# Side-chain recognition between a minibinder and a plant autophagy-related protein

The starting design was an 87-residue minibinder that laid two helices against an autophagy-related protein from flowering plants (Mesangiospermae).

Target sequence: MAKSSFKLEHPRERRQAEAARIREKYPDRIPVIVEKAERSDVPDIDKKKYLVPADLTVGQFVYVVRKRIKLSAEKAIFVFVKDTLPSTAALMSAIYEENKDEDGFLYMTYSGENTFGFHQEQQNSCM

Starting binder: DLERLKQMLPNRIKKLGQDVIVLKQLKQRKIDVKDMIRTGKSDKSKAELEEILEFTKDLIKIKPQVMKYDIVEIKAIIRIIKKMLNQ

Folding the sequences together gives this model.
Amino acid sequence: MAKSSFKLEHPRERRQAEAARIREKYPDRIPVIVEKAERSDVPDIDKKKYLVPADLTVGQFVYVVRKRIKLSAEKAIFVFVKDTLPSTAALMSAIYEENKDEDGFLYMTYSGENTFGFHQEQQNSCM
Amino acid sequence: DLERLKQMLPNRIKKLGQDVIVLKQLKQRKIDVKDMIRTGKSDKSKAELEEILEFTKDLIKIKPQVMKYDIVEIKAIIRIIKKMLNQ
């Protein structure tokens, strides 16, 4: 699993405090960190931190990510949670409760089609 | 792995079929909410109905674009599977 630059740039205690503050102030929002997978050929994202409505589906959120990176319409993007590709029909709230980090953020990684196998290879290597 | 991708594909295709149905339902909801605003026959305020209408319009605009990109992803998954089978 690739290291998160958000985690490298922000101490654990500050990340925990920020997530707790978001959840207290906005209880119907999911705090999500979106980062590009290493070696992916898709564009970088200009904003990593999202407050996502709890009733948004994964597929709807993937659409938001596509718009932020301005990906060409014909190119596929895949958004992973813990190196697993979630169902696009799943609610973001369900994904959050199952996969939230110890710091209270949900971490998601995006990659293109050409680097899809790299994600699966990394997962297997860590095992 | 290959088996997980092969199992994922039918579920994503099924969601597209469900999305077609949901889009039709959203279009009907738009009509119904417009009628409720016009006739005043609702237990919701006009302001509430107008918010529902705006939200419904936004979903009708966005959902076909999400479906288009779901198709792009499905095609990419098929290509990935074929490469794993040495197609």

All structures and effects on binding were computed by a predictive model, not measured.

Binder helix 1 followed the target loop from L85 to A89, where binder R12 hydrogen-bonded to the backbone of target P86. Helix 2 covered target Y63 and F78 with mostly nonpolar side chains, and its R79 formed a salt bridge with target E113. Each mutation was made in the best binder so far, called the parent.

## 1. K63→Q

Binder K63, in helix 2, had no steady partner on the target. With glutamine there, the design was predicted to bind far better and became the parent. Q63 hydrogen-bonded to target Q60, suggesting that a neutral amide suited this spot better than a long cation. Changes elsewhere may have contributed: binder M8 gained contact with target F116, although binder Q65 lost its hydrogen bond to target Y63.

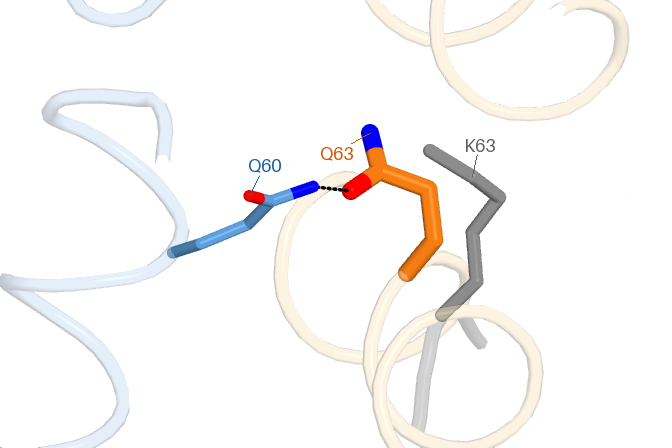
K63→Q beside target Q60, with the old side chain gray, the new one orange and the target blue. Here and below, any dashes link polar atoms that lie close in one sampled model; the text follows the consensus of the predictions, so the two can differ.

## 2. D1→S

The binder's N-terminal aspartate only grazed target Q120 and N124. Serine was superior by the score and was carried forward. It made no lasting target contact, so the contacts left the gain unexplained.

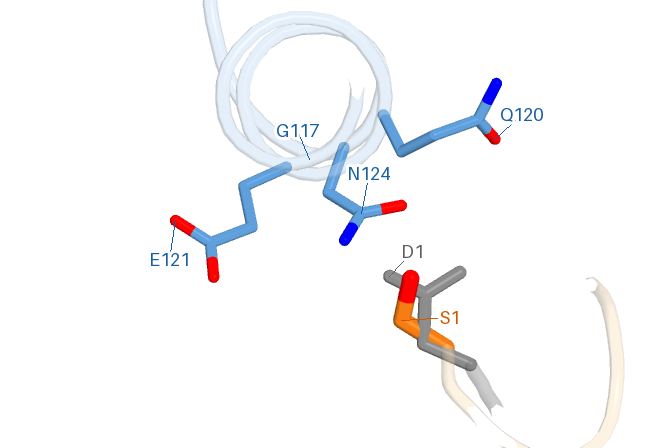
D1→S near target Q120, E121 and N124.

## 3. R79→E

This mutation reversed the charge of the helix 2 arginine paired with target E113. It was predicted to impair binding and was dropped. The salt bridge disappeared, and the new glutamate, probably repelled by E113, found no other partner.

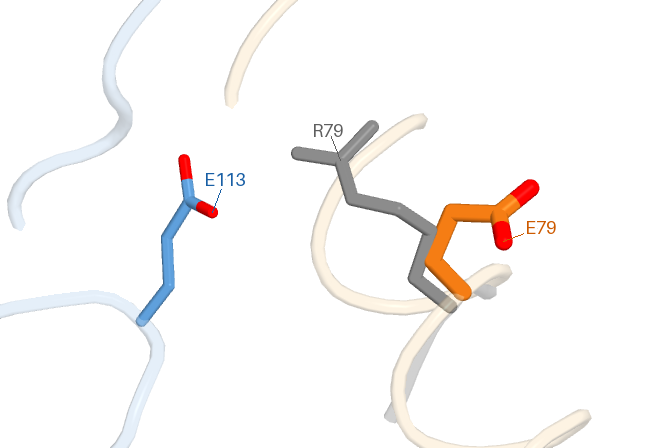
R79→E with target E113.

## 4. Y69→W

Binder Y69, in helix 2, rested against target Y63, R66 and A73. Tryptophan was inferior by the score, so tyrosine stayed. The indole still met Y63 and R66 and hydrogen-bonded to the A73 backbone. These contacts did not explain the decline, though the larger ring may have fitted awkwardly.

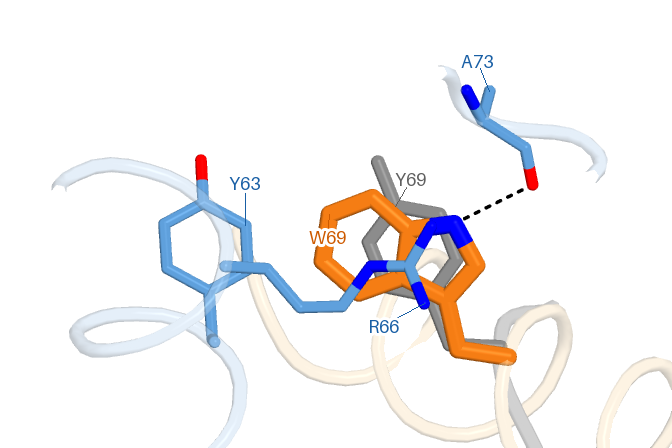
Y69→W among target Y63, R66 and A73.

## 5. K15→D

In the parent, K15 of helix 1 lay against target S87. Aspartate was predicted to improve binding, and this design became the parent. D15 hydrogen-bonded to target S87 and the backbone of T88, while binder R12 and D19 also gained contacts with T88. A short carboxylate can accept hydrogen bonds from hydroxyls and backbone amides, which probably suited this loop.

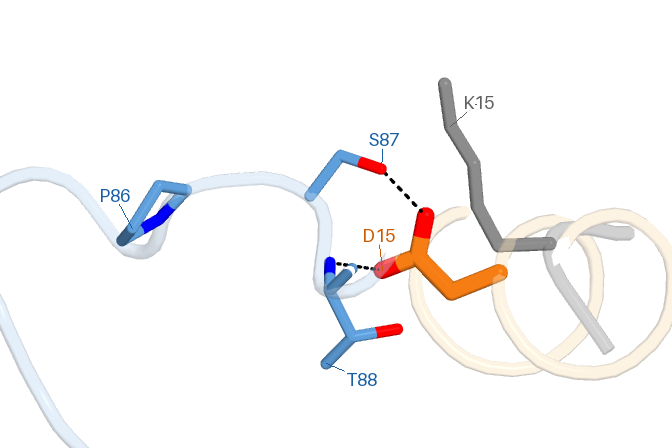
K15→D beside target P86, S87 and T88.

## 6. V66→D

Binder V66, in helix 2, sat against G59 and Q60 of a target helix. The aspartate design was predicted to bind far worse and was discarded. D66 kept both neighbors and even hydrogen-bonded to the Q60 backbone, but the cost of stripping water from a charged group probably outweighed that bond.

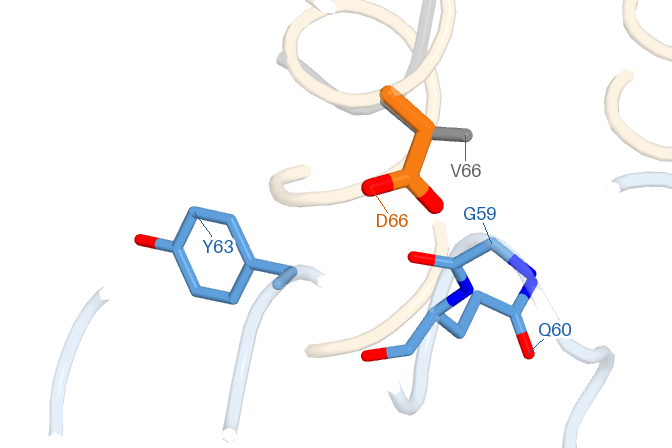
V66→D with target G59, Q60 and Y63.

## 7. R12→K

Besides bonding to the target P86 backbone, R12 of helix 1 leaned on target L85 and T88. Lysine was predicted to be tolerated, without displacing the parent. It lost the hydrogen bond and only brushed L85 and T88, implying that arginine's particular contacts were dispensable.

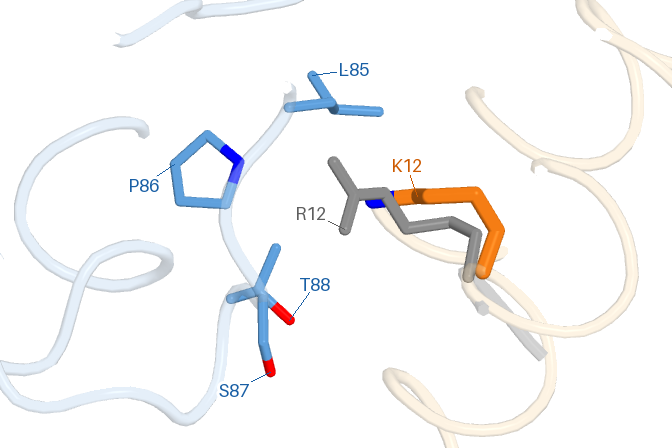
R12→K along target residues L85 to T88.

## 8. L26→K

Binder L26, in helix 1, made only glancing contact with target Q60. Lysine was predicted to be severely damaging, and leucine was retained. K26 found no stable partner, the binder shifted on the target, and binder R12, D15 and D70 lost contacts with target T88. Leucine may have supported the helix packing that positioned those residues.

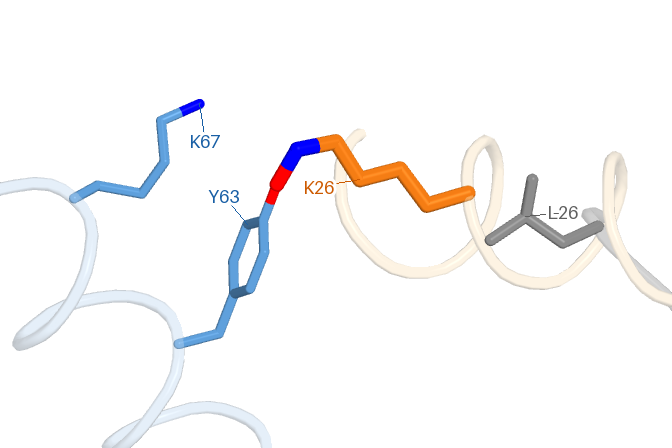
L26→K near target Y63 and K67, with the old binder superimposed on the new pose.

## 9. M8→L

From helix 1, M8 reached the rings of target F78 and F116. Leucine left predicted binding about the same and was not adopted. It settled against target L85 instead, so one hydrophobic contact apparently substituted for another.

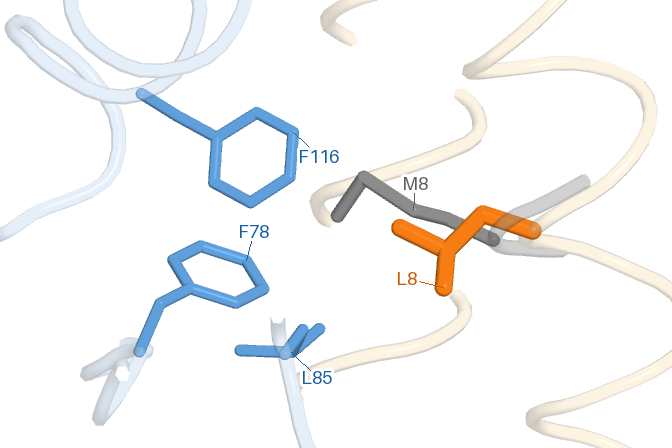
M8→L among target F78, L85 and F116.

## 10. F55→W

Binder F55, in helix 2, covered target P53 and L56. The tryptophan design was comparable by the score, and the parent stood. W55 preserved those contacts and added a hydrogen bond to target D55, which perhaps did little more than replace a bond to water.

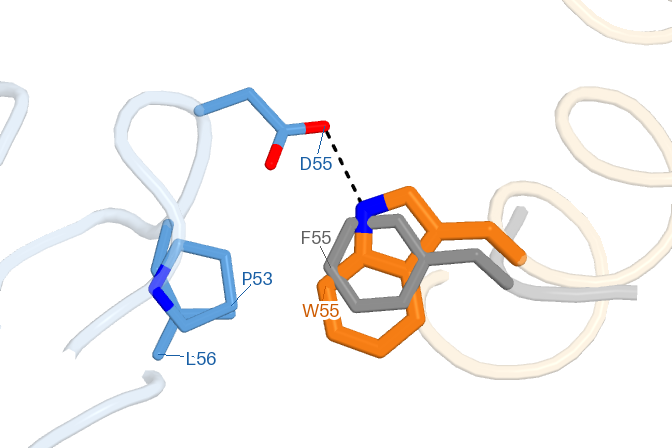
F55→W with target P53, D55 and L56.

## 11. S1→Q

The serine introduced at the binder's N-terminus lay just within reach of target Q120. Glutamine was predicted to be neutral, so serine remained. Q1 merely skimmed target E121, consistent with a terminus that offered little direct contact.

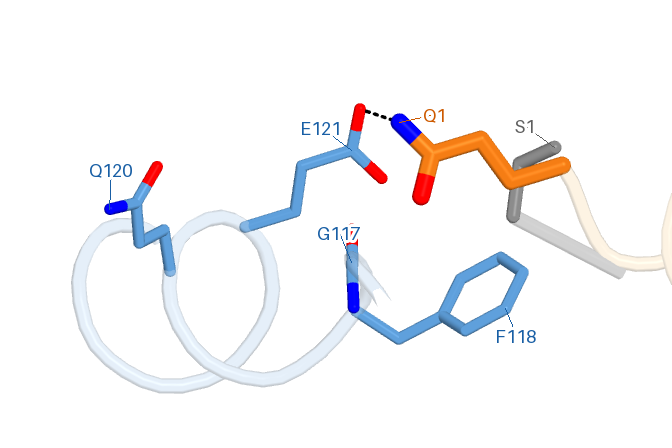
S1→Q near target F118, Q120 and E121.

## 12. D19→N

In helix 1, D19 hydrogen-bonded to target T88. The asparagine design was predicted to bind about equally well and was not taken forward. N19 kept the bond and also touched target A89, suggesting that hydrogen bonding here did not require a charge.

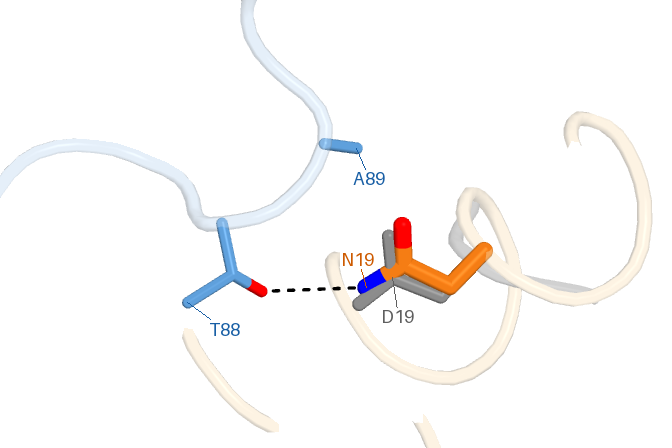
D19→N beside target T88 and A89.

## 13. F55→V

Valine replaced the binder ring that lay over target P53 and L56. Predicted binding hardly changed, and the parent was kept. V55 had no persistent target contact. Together with the tryptophan result, this suggested that the patch contributed little.

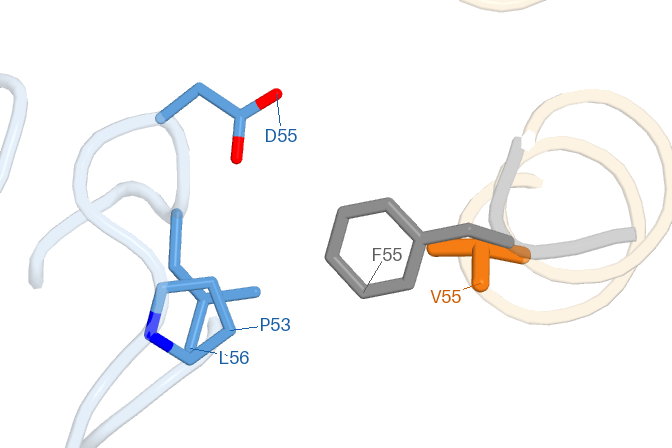
F55→V with target P53, D55 and L56.

## 14. V66→N

The binder valine facing target G59 and Q60 was exchanged for a neutral amide. This mutation was predicted to impair binding and was set aside. N66 only grazed target G59, Q60 and Y63. Both polar replacements had fared poorly, the charged one more so, pointing to a preference for nonpolar packing.

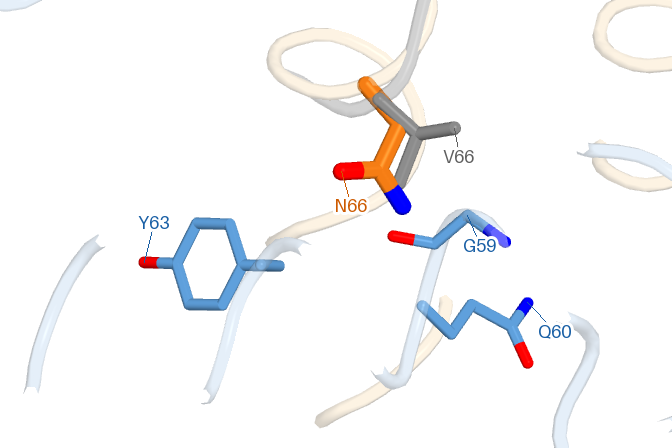
V66→N with target G59, Q60 and Y63.

## 15. Y69→D

Aspartate took the place of the binder tyrosine lying across target Y63, R66 and A73. The design was level with the parent by the score and did not replace it. D69 gave up Y63 and A73 but formed a salt bridge with R66, which plausibly compensated for the lost packing.

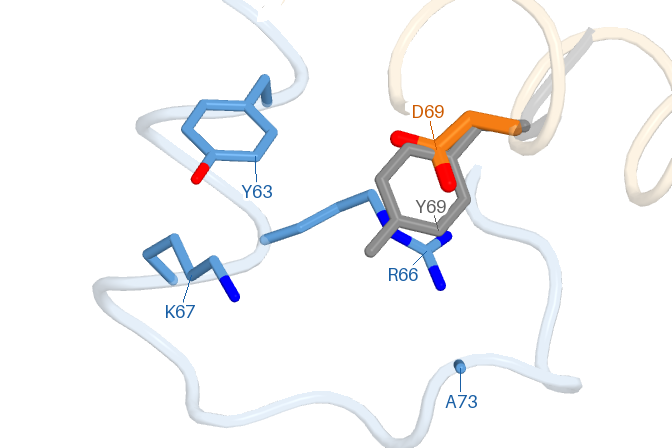
Y69→D among target Y63, R66, K67 and A73.

## 16. Y69→Q

The same tyrosine, still against target Y63, R66 and A73, was changed to glutamine. The mutation was predicted to be tolerated, leaving the parent in place. Q69 contacted Y63 and R66 and hydrogen-bonded to the backbone of target G59. The position thus seemed to accept smaller polar groups more readily than extra bulk.

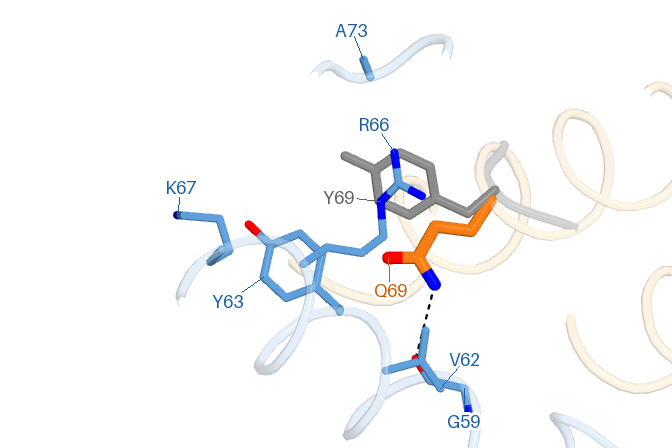
Y69→Q with target G59, Y63, R66 and A73.

## The best design and what the target favored

Design 5, carrying D1→S, K15→D and K63→Q, ranked best overall and was predicted to bind far better than the start.

Final binder: SLERLKQMLPNRIKDLGQDVIVLKQLKQRKIDVKDMIRTGKSDKSKAELEEILEFTKDLIKIQPQVMKYDIVEIKAIIRIIKKMLNQ

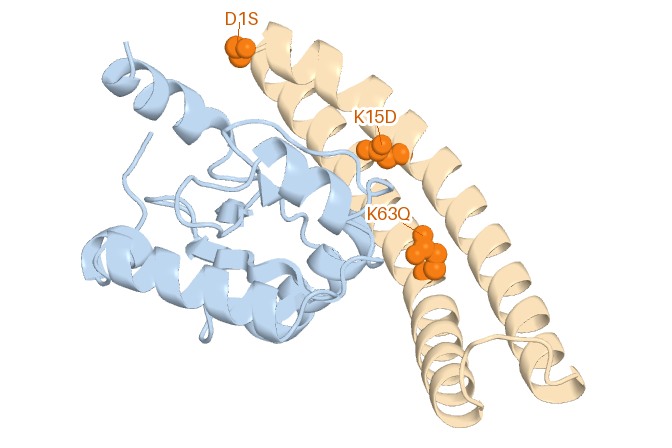
The final complex, with the target pale blue, the binder pale orange and the side chains that differ from the start as orange spheres.

The predictions favored a binder that met the target helix around G59 and Q60 with a neutral amide at position 63 and a compact nonpolar side chain at 66. They also favored a short hydrogen-bond acceptor at binder position 15 for target S87 and T88, a positive charge at 79 for target E113, and leucine at 26 despite its scant direct contact. At the N-terminus, a neutral polar residue was preferred to aspartate. Binder L5, A76, I77 and I80 covered the region around target F78 and F116, but were never varied.

Binder positions 8, 12 and 19 tolerated conservative exchanges, 55 accepted larger and smaller hydrophobes, and 69 accepted aspartate or glutamine. The changes to avoid, by these predictions, were a polar or charged group at 66, lysine at 26, an acid at 79 and tryptophan at 69. An added hydrogen bond was not enough by itself to improve predicted binding.